# A nanobody against a winged helix-turn-helix regulator

How can one binder satisfy a surface that mixes positive charge with exposed nonpolar groups? The target is a winged helix-turn-helix transcriptional regulator from Hymenobacter terrenus, possibly one domain of the protein. Its site combines arginine-bearing helices with a wing of strands and a loop rich in valine and proline. Burying the nonpolar groups can pay, but covering charges without supplying partners has a cost.

Target sequence: MQNNCPGITATLDLIKGKWKPLLMFYLSSGSRRFGELHRLLPNATQHMVATQLRELEHDGLVERRVYAEVPPRVEYSLTPRGESVRGLLEHIYHWSEQQNLPA

Starting nanobody: QVQLQESGGGLVQPGGSLRLSCAASGRTDDFDFYSWFRQAPGKEREFVATATWNGGRTFYADSVQGRFTVSRDNAKNTVYLQMNSLKPEDTAVYYCAIAPEPDTDTLPYYWGQGTQVTVSS

Numbering runs sequentially along each chain rather than by an antibody scheme. All structures and outcomes here are predictions, with no measured affinity behind them.

Initially, the binder's F33, F47, T50, R57, F59 and P102 cover the wing, from target V66 to V74. Binder F31 lies against target L53, R54, E57 and R64, while binder E101 forms a salt bridge with target R33. Mutations are always in the binder, and each design is made from and compared with the baseline, the best design so far.

## CDR1 and CDR3 across the helices and wing

Design 1, F31Y + G55D + Y109D, ranks lower. The pose shifts, and binder Y31 touches target H47 in place of the phenylalanine's patch around R54 and R64. Binder D109 hydrogen-bonds to target Q46 rather than H38, and position 55 stays out of contact. Binder E101 also loses its salt bridge, so the cost may lie in the overall rearrangement.

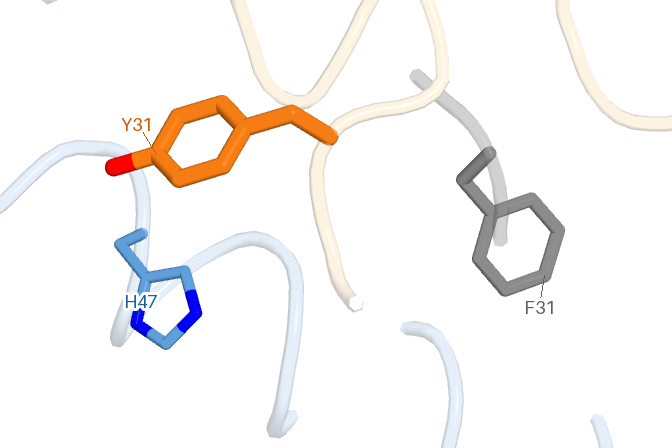
F31Y near target H47, with the old binder laid onto the new pose and, as in all close-ups, the old side chain gray, the new one orange and target residues blue. Dashes in these pictures mark polar contacts in a single prediction; the text goes by what most predictions agree on, which may be fewer bonds.

Design 2, F33I + R57N + T106R + Y109W, ranks far lower. No reliable pose emerges, leaving only the old contacts to reason from. Binder F33 and R57 both rest on target V66, and smaller replacements may leave it poorly covered. T106R also adds positive charge near a basic surface.

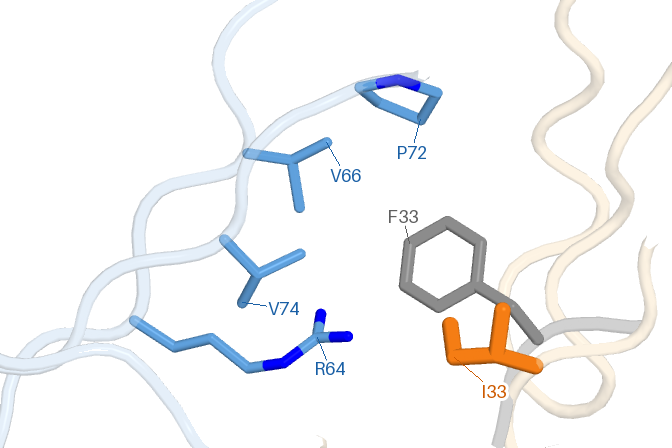
F33I laid onto the earlier pose, with target R64, V66, P72 and V74.

With E101M + P102A + Y109W, design 3 falls far below the baseline. Its placement is uncertain. Methionine cannot replace the glutamate's salt bridge to target R33, and alanine lacks the proline ring that meets target P71 and P72. Either loss could matter, as could the bulkier residue at 109.

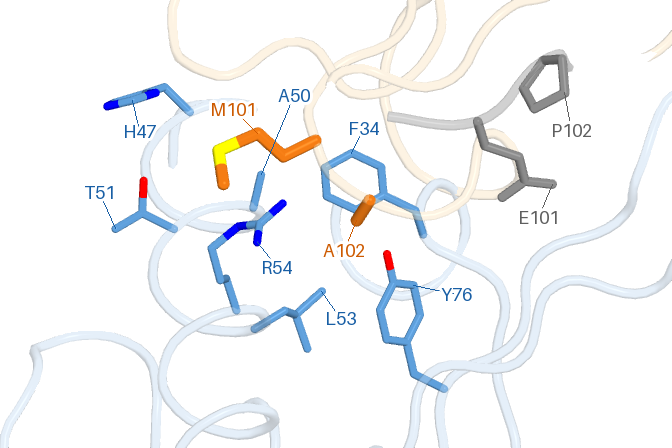
E101M + P102A laid onto the earlier pose, with target F34, H47, A50 and R54.

Design 4, D29E + D30T + P108L, ranks about level. All three positions move from glancing to firmer contact: binder E29 against target H47, T30 against H47 and A50, and L108 against G35. New backbone hydrogen bonds reach target R54, Q46 and R33, but the E101 salt bridge and the binder's P102 contact with target P71 disappear. Gains and losses may cancel, and the baseline stays.

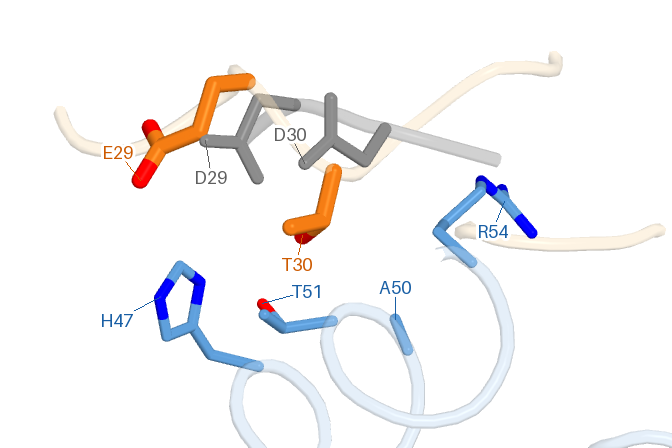
D30T + D29E beside target H47, A50, T51 and R54.

F31R + E101K + Y109L puts design 5 far lower. The binder has no dependable placement. Lysine reverses the charge facing target R33, and arginine replaces a ring lying beside target R54 and R64, so repulsion is plausible. Leucine also cannot make the tyrosine's hydrogen bond to target H38.

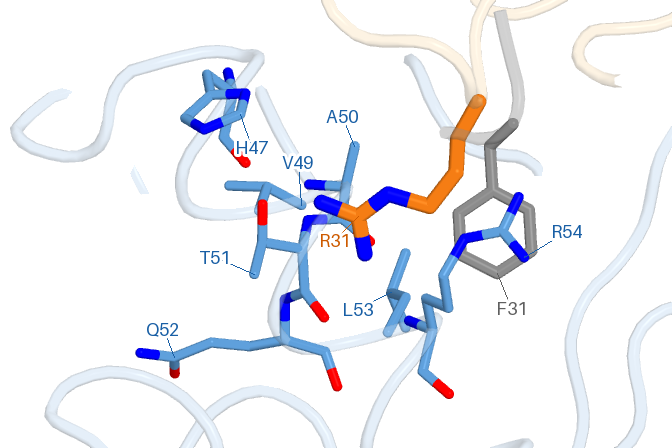
F31R laid onto the earlier pose, with target H47, A50, L53 and R54.

Design 6, F31R + E101W + P108H + Y109T, also ranks far lower. Its pose is unresolved. Tryptophan removes the charge at 101 without reversing it, but the accompanying arginine and the two other CDR3 mutations prevent a clean comparison.

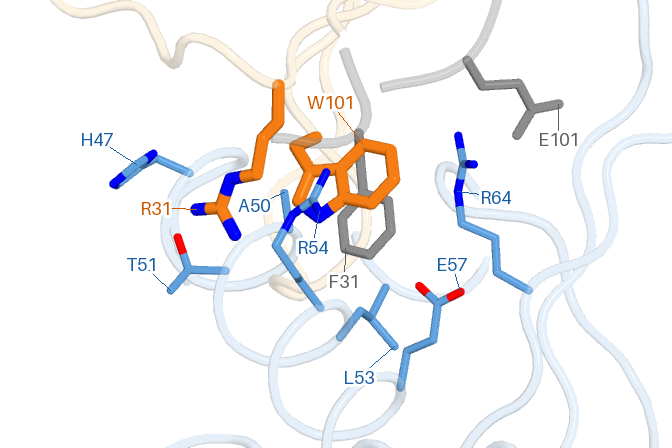
E101W + F31R laid onto the earlier pose, with target L53, R54, E57 and R64.

For design 7, D30I + A99Y + E101I + T106E, the ranking drops sharply. No clear complex is predicted. Isoleucine at 101 again removes the partner of target R33, and an acid at 106 does not rescue the set. Tyrosine at 99 may also crowd a spot where alanine only grazes target Q46.

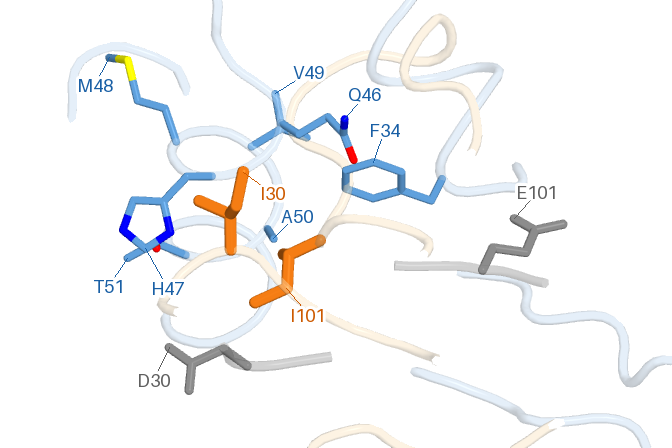
E101I + D30I laid onto the earlier pose, with target F34, Q46, H47 and A50.

Design 8, F31K + F33Y + P100R, ranks lower. The pose is too uncertain to show new contacts. Positive side chains replace nonpolar ones, including the proline against target F34 and Q46, while position 33 brings a hydroxyl toward target V66 and V74. Both kinds of change seem poorly matched to these surroundings.

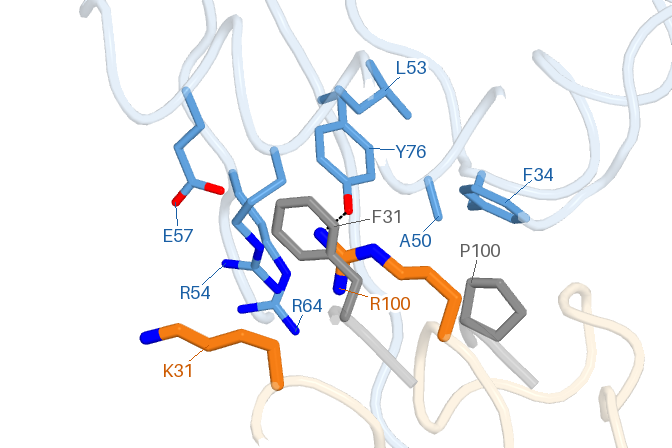
P100R + F31K with target F34, R54, E57 and R64.

## CDR2 at the wing and the neighboring loops

D29E + F59Y + A99F leaves design 9 far lower. It lacks a trustworthy pose. D29E also appears in the level-ranking design 4, which directs suspicion toward the other two mutations. Tyrosine adds a hydroxyl to the ring covering target V66, A68 and P72, and phenylalanine greatly enlarges position 99.

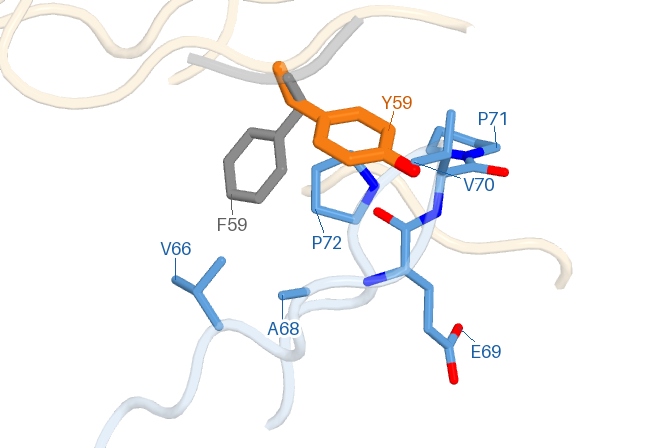
F59Y laid onto the earlier pose, with target V66, A68, P71 and P72.

Design 10, F31L + P100Y + D103F, leaves the ranking essentially unchanged. Binder L31 keeps target E57 and the backbone hydrogen bond to R64, while binder Y100 moves from target F34 and Q46 to A50 and R54. Binder F103 takes over the contact with target P71 from P102. The larger rings may compensate for the smaller leucine, but the baseline is retained.

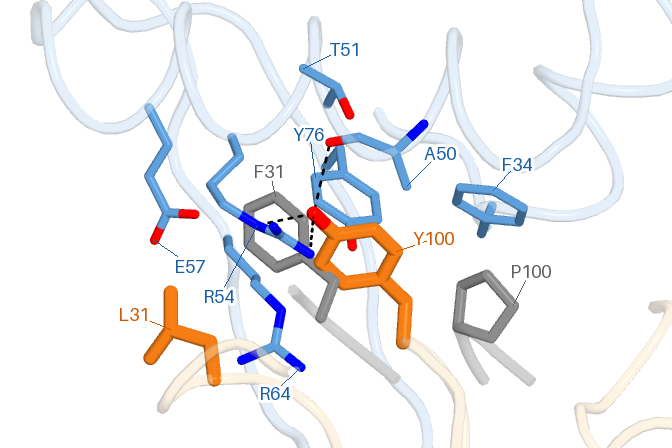
P100Y + F31L among target F34, A50, R54, E57 and R64.

Design 11, D30E + A99Q + P102N + D103Y, lands far lower. Its docking is uncertain even though binder E101 remains. Asparagine replaces the proline against target P71 and P72, possibly costing both nonpolar contact and loop rigidity. Position 99 grows again, and an acid near target R33 is removed.

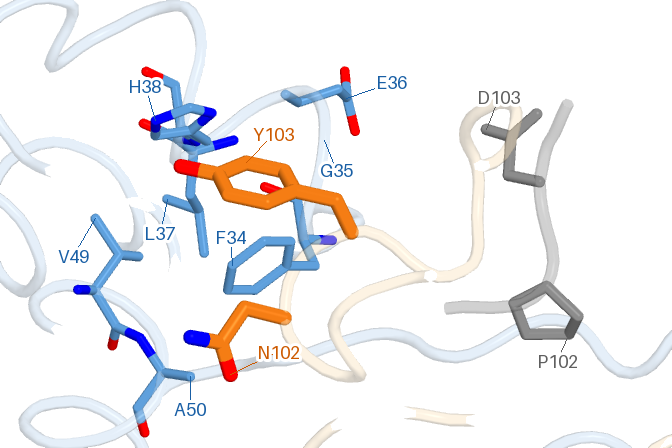
P102N + D103Y laid onto the earlier pose, with target F34, G35, H38 and A50.

With F31Y + F33V + P102T, design 12 ranks lower. No pose can be trusted. Valine shortens the side chain covering target V66 and V74, and threonine replaces the proline at the wing's tip. Weaker wing packing is a reasonable inference, though F31Y cannot be assessed separately.

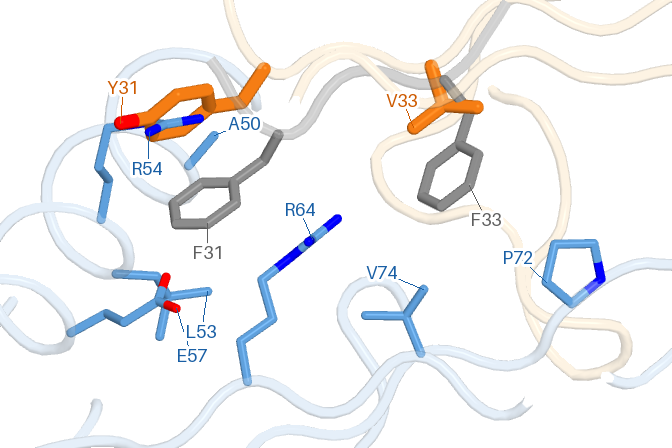
F31Y + F33V laid onto the earlier pose, with target R54, R64, P72 and V74.

Design 13, D30E + R57I + E101P, ranks far lower. The binder finds no convincing position. Proline removes the carboxylate facing target R33 and constrains the CDR3 backbone, while isoleucine changes the contact with target V66. Five different replacements of E101 now accompany large drops, though none is tested alone.

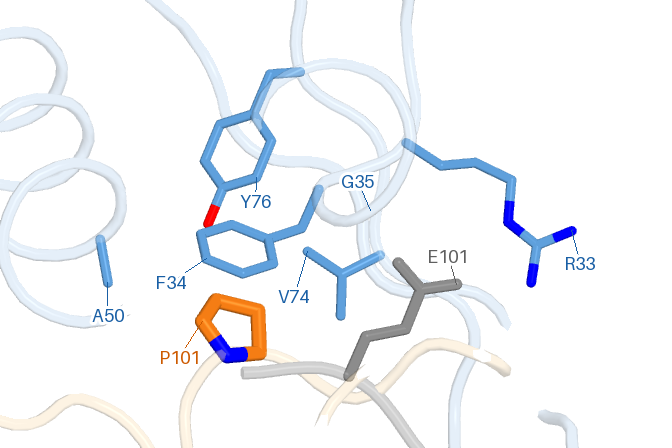
E101P with target R33, F34, G35 and V74.

## The helical face around target Q46 and H47

Design 14, Y34M + P108K + Y109S, ranks higher. Binder K108 lies against target G35, and S109 gives up the tyrosine's hydrogen bond to target H38, only brushing Q46. Position 34 has no steady contact before or after. In CDR1, R27 gains a backbone hydrogen bond to target H47, and D30 meets target A50 and hydrogen-bonds to T51. Shedding aromatic bulk may let the loops settle differently on the helix. All three mutations enter the baseline.

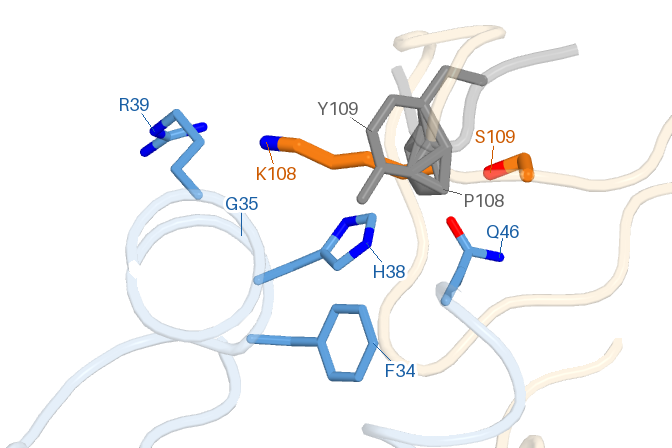
P108K + Y109S near target G35, H38, R39 and Q46.

D30G + F31Y + A99S lifts design 15 higher. Glycine surrenders the aspartate's hydrogen bond to target T51 and its salt bridge with R54. In this baseline, binder F31 already lies on target Q46, H47 and A50, and tyrosine keeps that seat while adding a hydrogen bond to the H47 backbone. Binder D29 also engages target H47 as R27 loses its backbone bond there, and S99 makes no steady contact.

Glycine may let CDR1 turn toward the histidine. The different setting could also explain why F31Y appears here and in the lower-ranking designs 1 and 12. All three mutations carry forward.

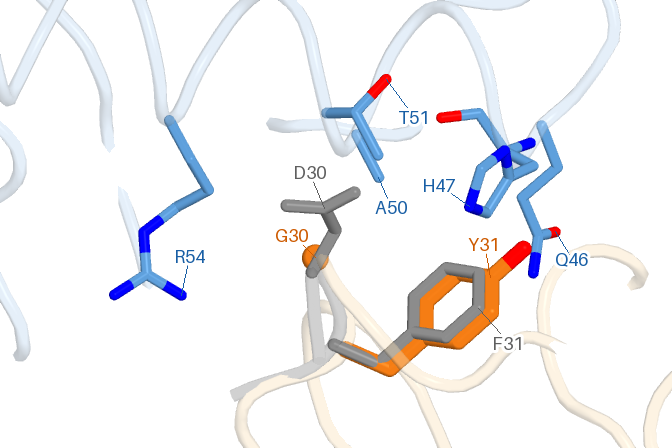
F31Y + D30G against target Q46, H47, A50, T51 and R54.

Design 16, D32K + F59Y + P102G + K108T, ranks far lower. No reliable pose remains. Binder D32 pairs with target R64 in the baseline, so lysine would put like charges together. Glycine removes the ring against the wing's prolines and probably loosens CDR3. Changes at 59 and 108, which contact the wing and target Q46 respectively, may contribute.

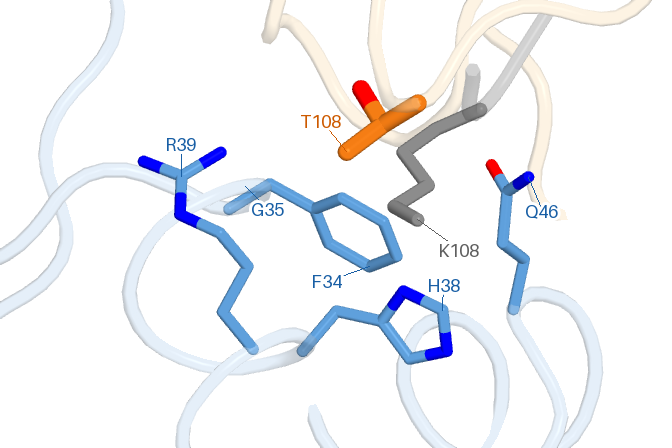
K108T near target G35, H38, R39 and Q46.

## The rim and its arginines

Design 17, N54S + T104G + T106S + S109D, ranks higher. Binder S54 just reaches target R54 and R64, S106 and D109 skim target Q46, and G104 stays clear. These faint contacts do not explain the gain. Smaller side chains or added negative charge near a basic surface might help. All four mutations join the baseline.

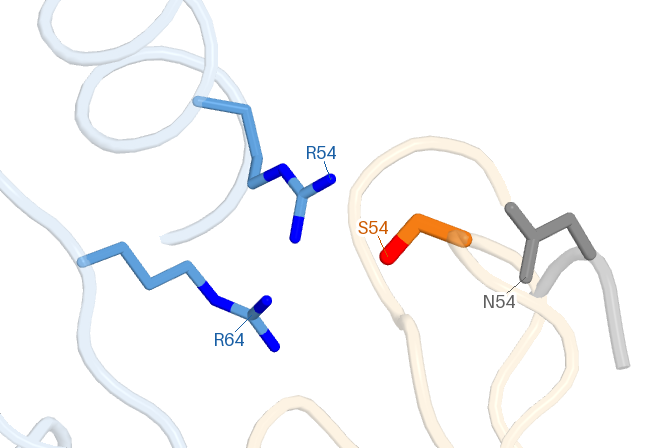
N54S beside target R54 and R64.

G30Y + F59Y + P100M + D105Q sends design 18 far lower. Binder Y30 spreads over target H47, T51 and R54, but D29 loses its hydrogen bonds to H47 and R27 its packing there. Binder Q105 loses the aspartate's salt bridge with target R39. Binder M100 keeps target F34 and exchanges Q46 for A50, while Y59 retains the same wing contacts. The lost polar interactions plausibly outweigh the added packing.

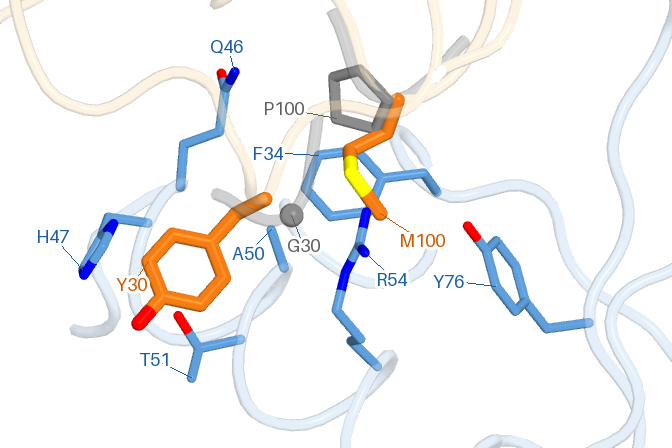
P100M + G30Y among target F34, Q46, H47, T51 and R54.

Design 19, G30D + S54W + D105Y, ranks lower. Binder D30 hydrogen-bonds to target H47 and T51 and regains its salt bridge with R54, while binder W54 covers target R54 and R64. Binder Y105 gains packing and a hydrogen bond to target H38 but forfeits the R39 salt bridge. Binder D29 again loses its hold on target H47. As in design 18, the changes at 30 and 105 come together, so their costs cannot be separated.

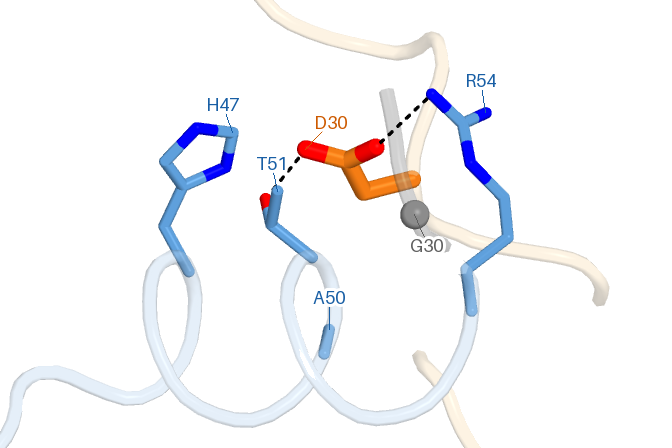
G30D with target H47, A50, T51 and R54.

## What the site asks of a binder

Design 17 is the best overall, ranking far higher than the start with a confidently predicted interface. It carries D30G + F31Y + Y34M + N54S + A99S + T104G + T106S + P108K + Y109D.

Final nanobody: QVQLQESGGGLVQPGGSLRLSCAASGRTDGYDFMSWFRQAPGKEREFVATATWSGGRTFYADSVQGRFTVSRDNAKNTVYLQMNSLKPEDTAVYYCAISPEPDGDSLKDYWGQGTQVTVSS

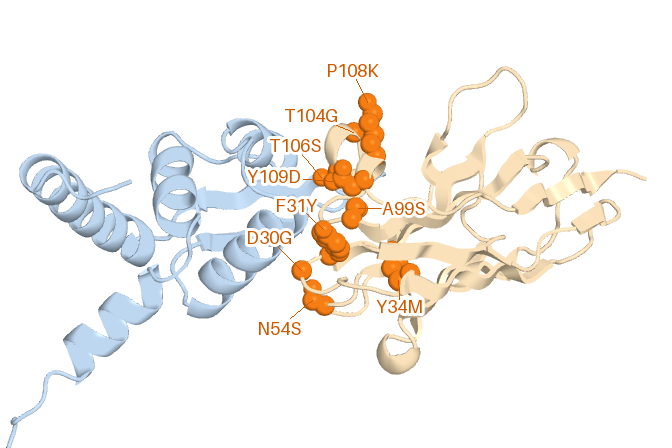
The final complex, with the target pale blue, the binder pale orange and side chains that differ from the start as orange spheres.

The predictions favor nonpolar cover for the wing. Binder F33 lies on target V66, P72 and V74, F47 on V70 and P71, and F59 on A68 and P72, with binder T50 and P102 also meeting P72. Every design that changes F33, F59 or P102 ranks lower, even when the change is only an added hydroxyl.

Around that patch, they favor acids facing arginines: binder E101 and D103 at target R33, D105 at R39, and D32 at R64. Binder E101 has the most support, although design 4 holds level without its salt bridge.

On the helical face, the favored arrangement gathers binder R27, D29 and Y31 around target H47, with glycine at 30. Binder P100 rests on target F34 and Q46, and small residues suit positions 99 and 109.

The predictions argue against positive charge at binder positions 31, 32, 100 and 101, bulk at 99, and new contacts gained at the expense of those with target H47 or R39. Because every design combines mutations, these preferences are inferred from patterns and are not isolated effects.